# Designing a minibinder for bacterial D-aminoacyl-tRNA deacylase

Target sequence: MIALIQRVEKSWVKVNGEQIAAIGRGYNILLGVMEGDTYEDVTKLVRKVLALRIFPNEEGKMDRNIVQVVGEVLVVSQFTLAGRIKKGNRPDFTGAMEPKGAKTLYELFIEVLSRELTVASGEFGAMMEVGIVNDGPVTIIADSKTL

Starting binder: SNRRYEQIIYQDEDGNVVIERTDGERTVTIIVTTDGDVLIYDEDGELIMRADDREIIFILANLFN

Co-folded model of the target and the binder:
């Protein structure tokens, strides 16, 4: 399971020009559910997201996690980019999980993460416009298969 | 650091992923095609870079640096 994690000042999702989700300070996460992913991949990624120390302390050093800064998370399903980030030899969607299974694990990721943080989400399978105001920028790739 | 980048990410009618990225002075359009090409255009619509999908992570991390 792949998460493209971007530290944001704010982020939002629009569908048909209407904003359906928004956050302030925290992460935008583009989540790609891959073929062969299970609930264990969800657990590993959630743990990684919570543990990342990419917020500055009083000295400006990367030392705080998202829980410590009371950050929010916007989760967006983006299997197109996730498949390409996995570095497949062919540029296609063959590495992505089929939509029904992917939706189940995507919803589980949101549920488990929501136990620790305020989490907003896009609409799975919708034509979404994702807005991001980067903070930094700081961009992290997390792959559950290498954690 | 308070350097702001703004991005809009969407999928076009052909299924390409489009990323519009700005720092307030320059704007680029990144197109990730269904064929696995990554095309980067300046604000005048001129192609300034072509890459493959393996490079998209480095492009996202380093564009405007």
């Amino acid at each position: 399971m792949i998460a493209l994690i971007q530290r944001v000042e704010k982020s939002w999702v629009k569908v048909n020009g209407e904003q359906i989700a928004a956050i302030g300070r925290g992460y935008n996460i583009l989540l790609g559910v891959m073929e062969g992913d299970t609930y264990e991949d969800v657990t590993k990624l959630v743990r990684k997201v919570l543990a990342l120390r990419i917020f500055p302390n009083e000295e400006g050093k990367m030392d705080r996690n998202i829980v410590q800064v009371v950050g929010e998370v916007l989760v967006v399903s983006q299997f197109t980019l996730a498949g390409r980030i996995k570095k497949g030899n062919r540029p296609d969607f063959t590495g992505a999980m089929e939509p029904k299974g992917a939706k189940t694990l995507y919803e589980l990721f949101i549920e488990v993460l929501s136990r620790e943080l305020t989490v907003a989400s896009g609409e799975f399978g919708a034509m979404m416009e994702v807005g991001i105001v980067n903070d930094g920028p700081v961009t992290i790739i997390a792959d559950s298969k290498t954690l | 650091s308070n350097r702001r980048y703004e991005q809009i990410i969407y999928q076009d009618e052909d299924g390409n992923v489009v990323i519009e990225r700005t720092d307030g002075e320059r704007t680029v359009t990144i197109i990730v095609t269904t064929d696995g090409d990554v095309l980067i255009y300046d604000e005048d619509g001129e192609l300034i870079m072509r890459a493959d999908d393996r490079e998209i992570i480095f492009i996202l991390a380093n564009l405007f640096n």

All structures and binding effects here are computed, not measured.

## Variant 1

Does the binder with R3Q, I8K and I57G hold the target more tightly?

Result: Seemingly not; its predicted grip stays similar, so the starting design remains the template. Lys8 forms a salt bridge with target Glu129, which Ile8 only lay against, and Gln3 gains a backbone hydrogen bond with target Gly136. Gly57 gives up packing against target Ile85 and Ile141, perhaps cancelling those gains.

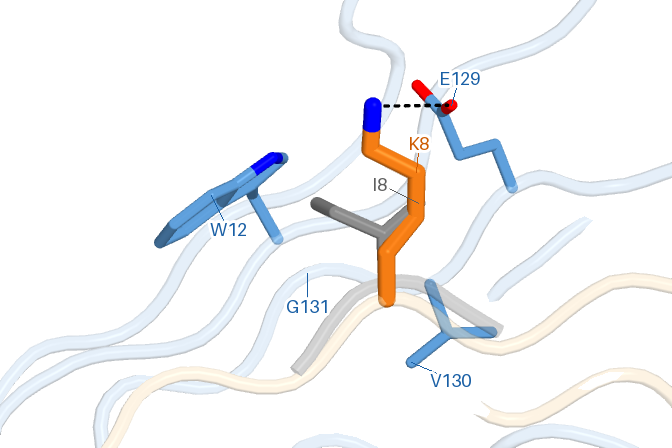
I8K near target Glu129, with the old side chain gray, the new one orange and target residues blue. These views use one predicted model apiece and draw its polar contacts as dashes; a bond that most other predictions lack is treated as absent in the text.

## Variant 2

D35S, I57L and L60M: keep or toss?

Result: Either; predicted binding is unaffected, and the template stays. In the binder's helix, Leu57 trades target Ile85 for Leu81 while retaining Ile141, and Met60 still meets target Leu4. Both remain hydrophobic, which probably suits this nonpolar patch. Ser35 loses only a faint contact with target Arg84.

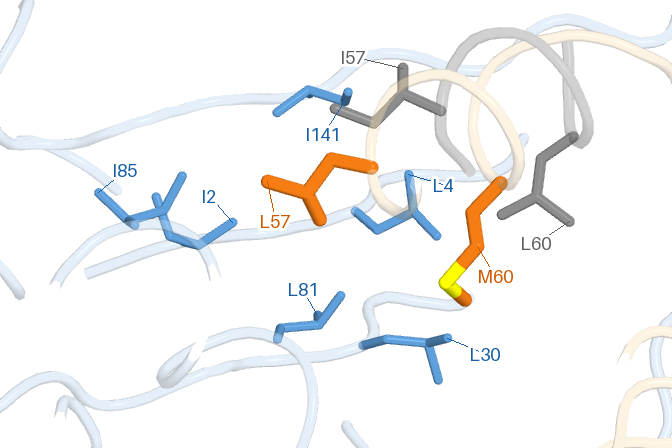
I57L and L60M with target Leu4, Leu81, Ile85 and Ile141.

## Variant 3

Does L60R improve binding, or is it a liability?

Result: It is a large predicted liability and is dropped. Binder Leu60 rests against target Leu4; with arginine there, no reliable complex emerges. Since a methionine-bearing variant is tolerated, the likely problem is burying a bulky, charged group against a hydrophobic surface.

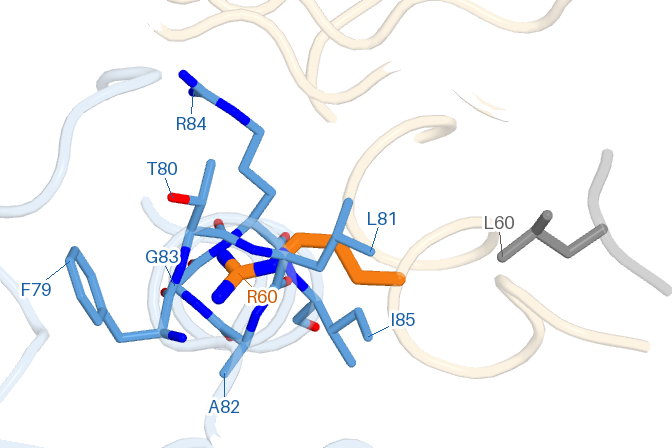
L60R overlaid on the earlier pose, with target Phe79 through Ile85.

## Variant 4

What verdict would you give Q7L, I9E and T34L?

Result: Unfavourable; predicted binding plunges, and the template stays. The binding position becomes uncertain. In the template, Gln7 hydrogen-bonds to target Gln6 and Asn134, which leucine's side chain cannot do. Ile9 and Thr34 make backbone bonds to target Val130 and Arg84, respectively. Any of the substitutions could be responsible.

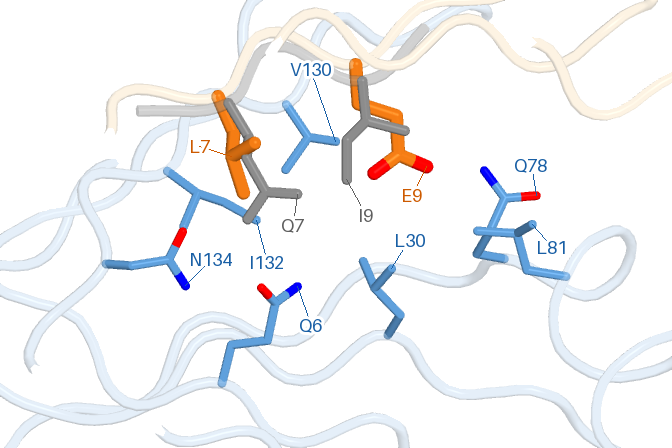
Q7L and I9E overlaid on the earlier pose, near target Gln6, Val130 and Asn134.

## Variant 5

Do R3E, Y5F and I8V tighten the binder's hold?

Result: Seemingly not; its predicted grip loosens, and they are discarded. Phe5 keeps tyrosine's backbone pairing with target Asn134 and its contact with Pro137. Val8 still meets target Glu129, and position 3 stays peripheral. These contacts leave the decline unexplained.

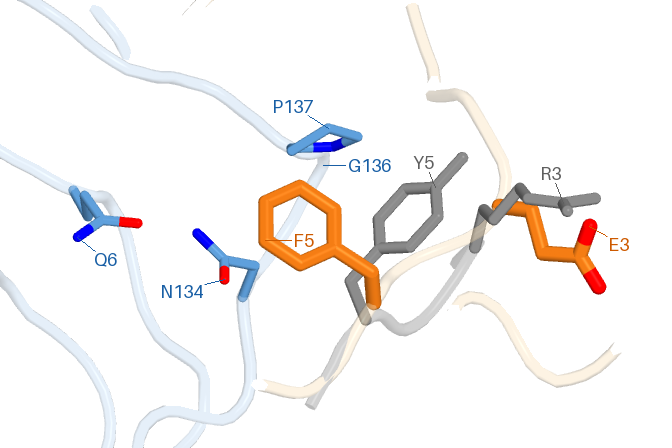
Y5F and R3E with target Asn134, Gly136 and Pro137.

## Variant 6

E6I, E55D and I57V: keep or toss?

Result: Keep; predicted binding improves, making this the new template. Ile6 only grazes target Val133, which Glu6 leaned on. Val57 retains target Ile141 but releases Ile85, and position 55 still lacks a stable partner. The contacts do not explain the gain, although isoleucine's preference for strands might steady the binder's first strand.

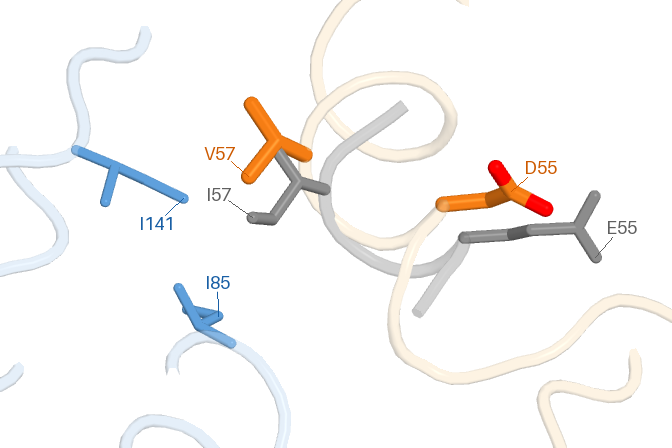
I57V and E55D with target Ile85 and Ile141.

## Variant 7

Are R3L, R4Y and I9L an improvement or a liability?

Result: A severe predicted liability, so the template stands. The complex cannot be placed reliably. Tyrosine cannot reproduce binder Arg4's salt bridge with target Glu9, and Leu9 alters a position paired with target Val130. Arg3 has little contact to lose, but no cause is isolated.

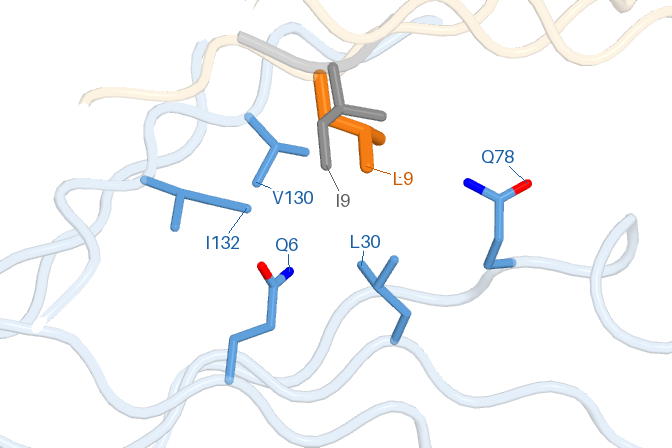
I9L near target Leu30, Val130 and Ile132.

## Variant 8

How would you judge Q7T?

Result: Neutral; predicted binding is flat, and the template keeps Gln7. Binder Thr7 preserves the backbone pairing with target Ile132 and the hydrogen bond to Asn134, but loses the bond to target Gln6. That longer reach appears dispensable, or is offset by new contacts, including binder Asn65 with target Thr139.

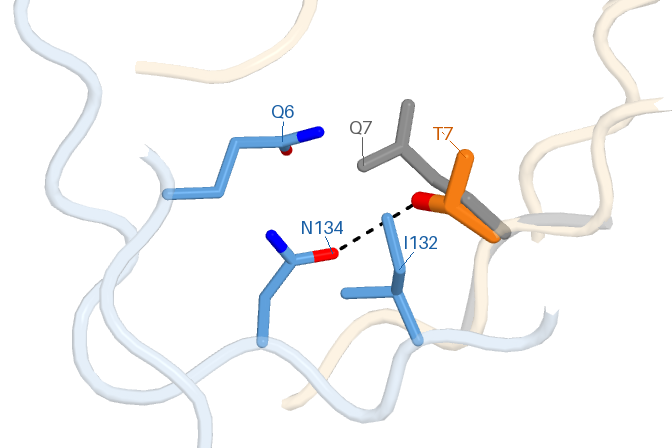
Q7T with target Gln6, Ile132 and Asn134.

## Variant 9

Does the V57E variant grip more tightly?

Result: Seemingly not; its modelled grip is similar, and Val57 stays. Glutamate abandons valine's contact with target Ile141, while binder Phe64 gains contacts with target Gln6 and Thr139. Unlike position 60, this helix position accepts a charge, perhaps because it can face solvent.

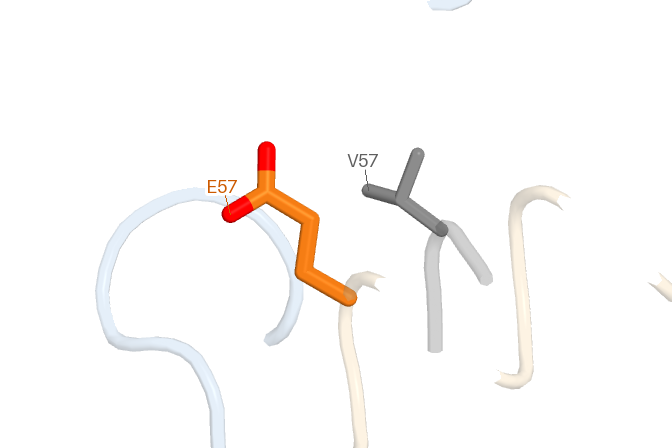
V57E with the old binder overlaid on the new pose and no target residue close enough to draw.

## Variant 10

Q11G, D12Y and V17I: keep or toss?

Result: Toss; predicted binding worsens sharply, with no dependable placement on the target. In the template, Gln11 and Asp12 skim target Met127, and Val17 sits against target Thr80. Glycine might loosen the binder's first strand, or the larger residues might crowd the interface.

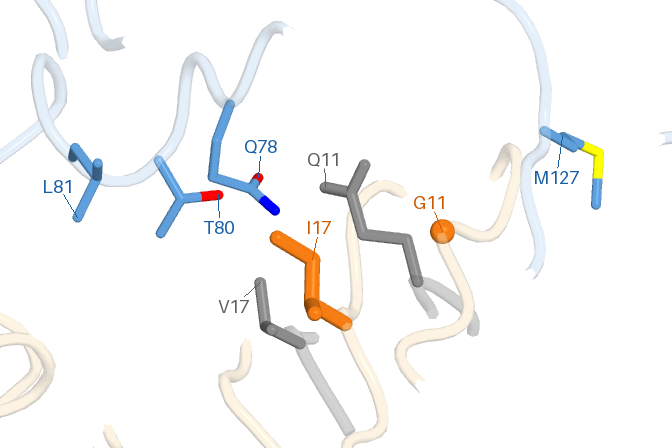
V17I and Q11G with target Gln78, Thr80 and Met127.

## Variant 11

Is A61N a help or a liability?

Result: It improves predicted binding and joins the template. Binder Ala61 only brushes target Pro137, whereas Asn61 lies against target Thr139 and hydrogen-bonds to its backbone. Giving that backbone a polar partner plausibly explains the gain, even though binder Gln7 loses its bond to target Asn134.

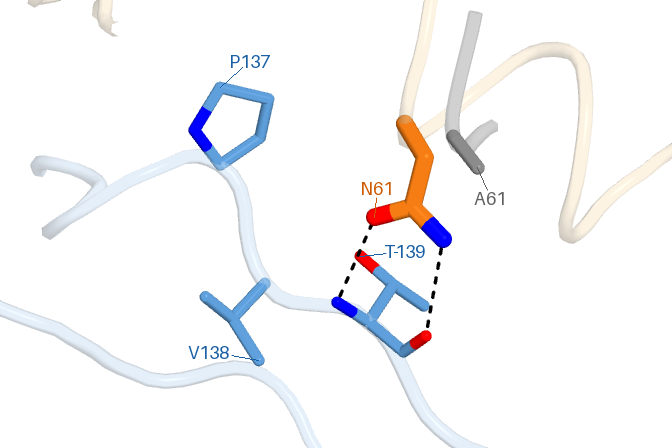
A61N with target Pro137, Val138 and Thr139.

## Variant 12

What is your verdict on F58H?

Result: Neutral; computed binding is level, and the template is unchanged. Neither ring makes lasting contact with the target from this position in the binder's helix, which probably explains the indifference.

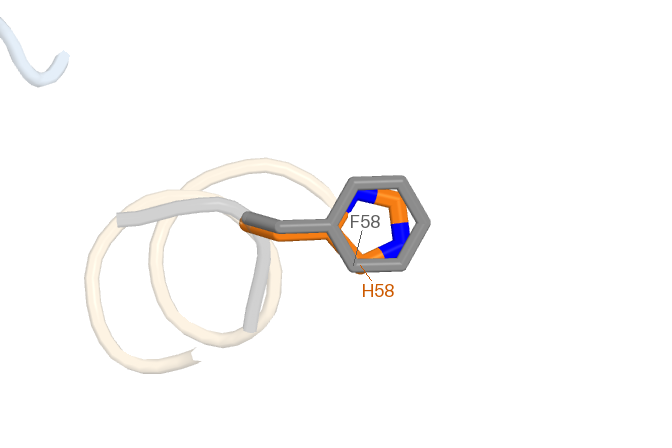
F58H, with no target residue close enough to draw.

## Variant 13

Do M49K, F58H and N61A strengthen the hold?

Result: Seemingly yes; predicted binding improves, and this becomes the template. The binder shifts: His58 and the restored Ala61 both settle against target Ile141, and Val57 reaches target Ile2. This packing may outweigh losing Asn61's bond to target Thr139. Lys49 has no lasting target contact. Since F58H alone is neutral, the gain seems to require one or both of its companions.

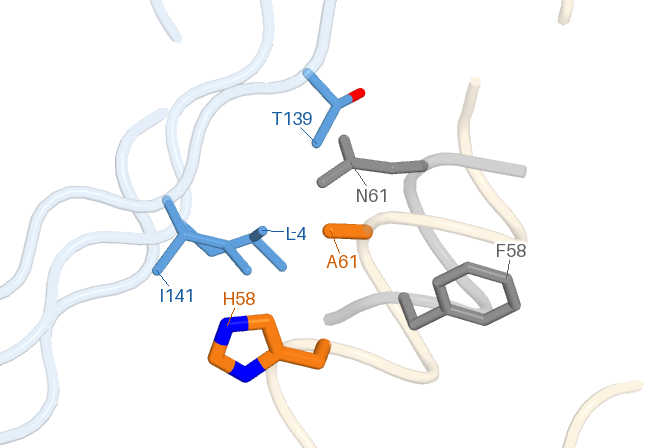
N61A and F58H near target Thr139 and Ile141, with the old binder overlaid on the new pose.

## Variant 14

R3M, I6W and I9F: keep or toss?

Result: Toss; predicted binding collapses, leaving no trustworthy arrangement. In the template, Arg3 is peripheral, Ile6 lies lightly beside target Ile132 and Val133, and Ile9 pairs with target Val130. Large aromatic rings may obstruct this strand pairing, though neither is tested alone.

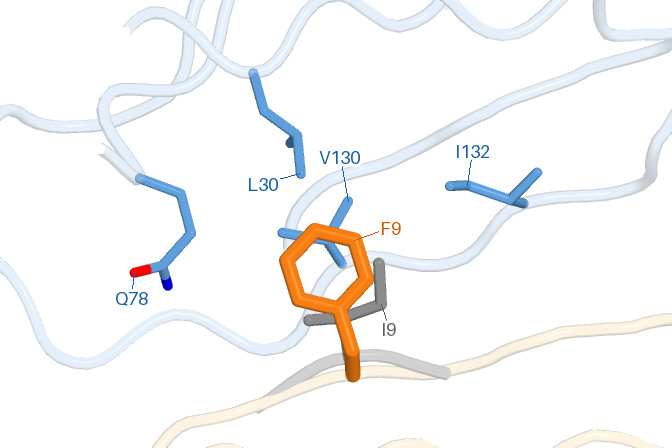
I9F near target Leu30, Val130 and Ile132.

## Variant 15

Do R4D, R54E and N65S help or hinder?

Result: They greatly hinder predicted binding and are dropped. Asp4 still touches target Val133 but loses the salt bridge with target Glu9, which it may now repel. Ser65 loses asparagine's hydrogen bond to the target's Thr139 backbone, while position 54 stays marginal. New salt bridges from binder Asp53 and Asp55 to target Arg84 apparently cannot compensate.

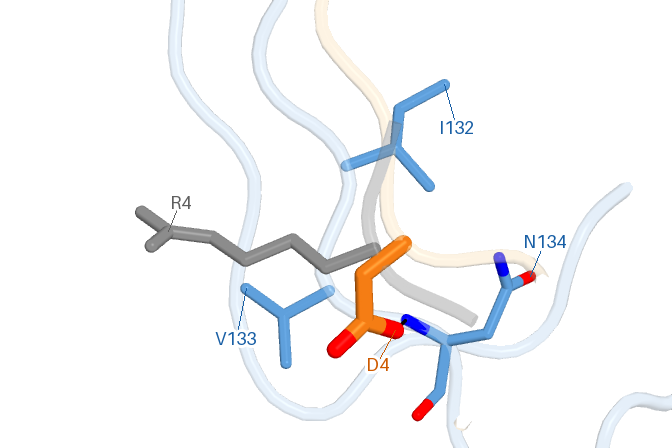
R4D near target Val133, with the old binder overlaid on the new pose.

## Variant 16

What verdict would you give V17I, V57Y and A61P?

Result: Unfavourable; predicted binding falls steeply, and the template stays. Ile17 still meets target Thr80 and Pro61 still meets target Ile141, but the binder shifts. Tyr57 exchanges target Ile2, Leu81 and Ile141 for Ile85, and binder His58 loses target Ile141. Tyrosine's bulk or proline's tendency to break helices could be to blame.

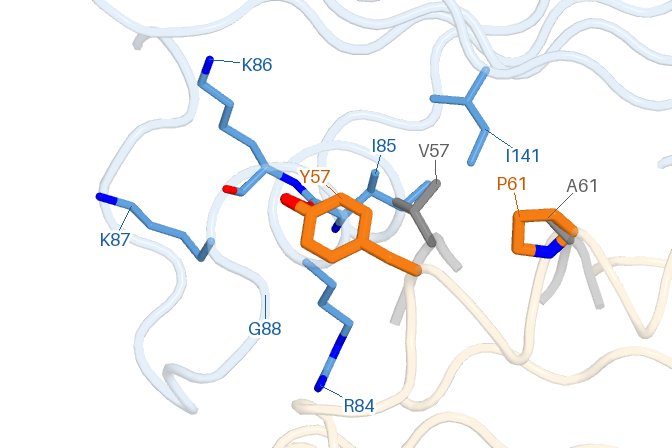
V57Y and A61P near target Ile85 and Ile141, with the old binder overlaid on the new pose.

## Variant 17

Does the variant with N2Q, I9H and D35M hold on better?

Result: Seemingly not; its predicted grip stays similar, and the template is retained. His9 keeps the backbone pairing with target Val130 and adds contact with Ile132, so position 9 need not be isoleucine. Met35 reaches target Pro91, while Gln2 draws back from target Gly136, possibly offsetting these gains.

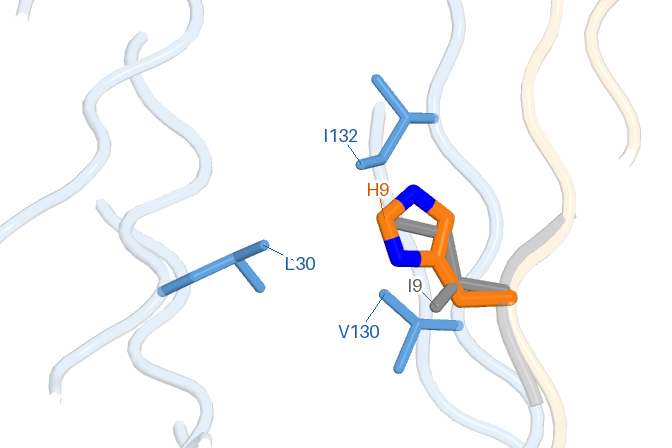
I9H with target Leu30, Val130 and Ile132.

## The overall best design

Variant 13 carries E6I, M49K, E55D, I57V and F58H. Its predicted binding is far better than the starting design's, and its modelled interface is confident.

Final sequence: SNRRYIQIIYQDEDGNVVIERTDGERTVTIIVTTDGDVLIYDEDGELIKRADDRDIVHILANLFN

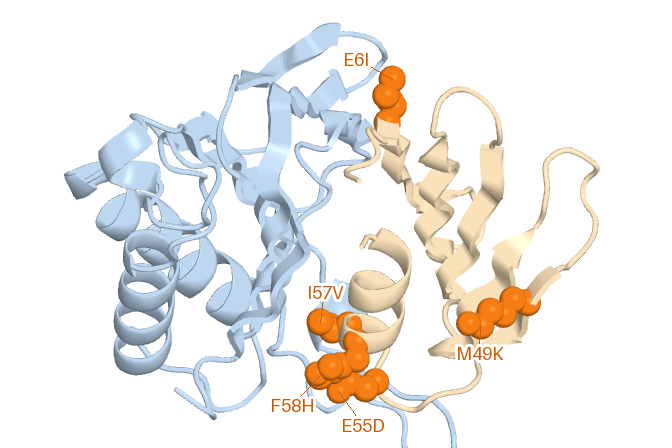
The final complex, with the target pale blue, the binder pale orange and side chains that differ from the start as orange spheres.

## What this target wants

The predictions favor a binder strand whose positions 5, 7 and 9 pair, backbone to backbone, with target Asn134, Ile132 and Val130. Position 7 suits a polar glutamine or threonine. Beside the strand, Arg4 supplies a positive charge for target Glu9, and both variants replacing it, among other changes, fare badly.

They also favor a helix covering the target's hydrophobic patch: leucine or methionine at binder position 60 and Phe64 against target Leu4, with Val57, His58 and Ala61 around target Ile141. Position 57 is fairly forgiving. The target's Thr139 backbone welcomes an asparagine, supplied from binder position 61 or 65 depending on the pose.

The clearest thing to avoid is arginine at binder position 60. Multiple aromatic additions to the pairing strand, glycine at 11 and proline in the helix are also suspect, though tested only alongside other substitutions. Extra salt bridges do not by themselves guarantee better predicted binding.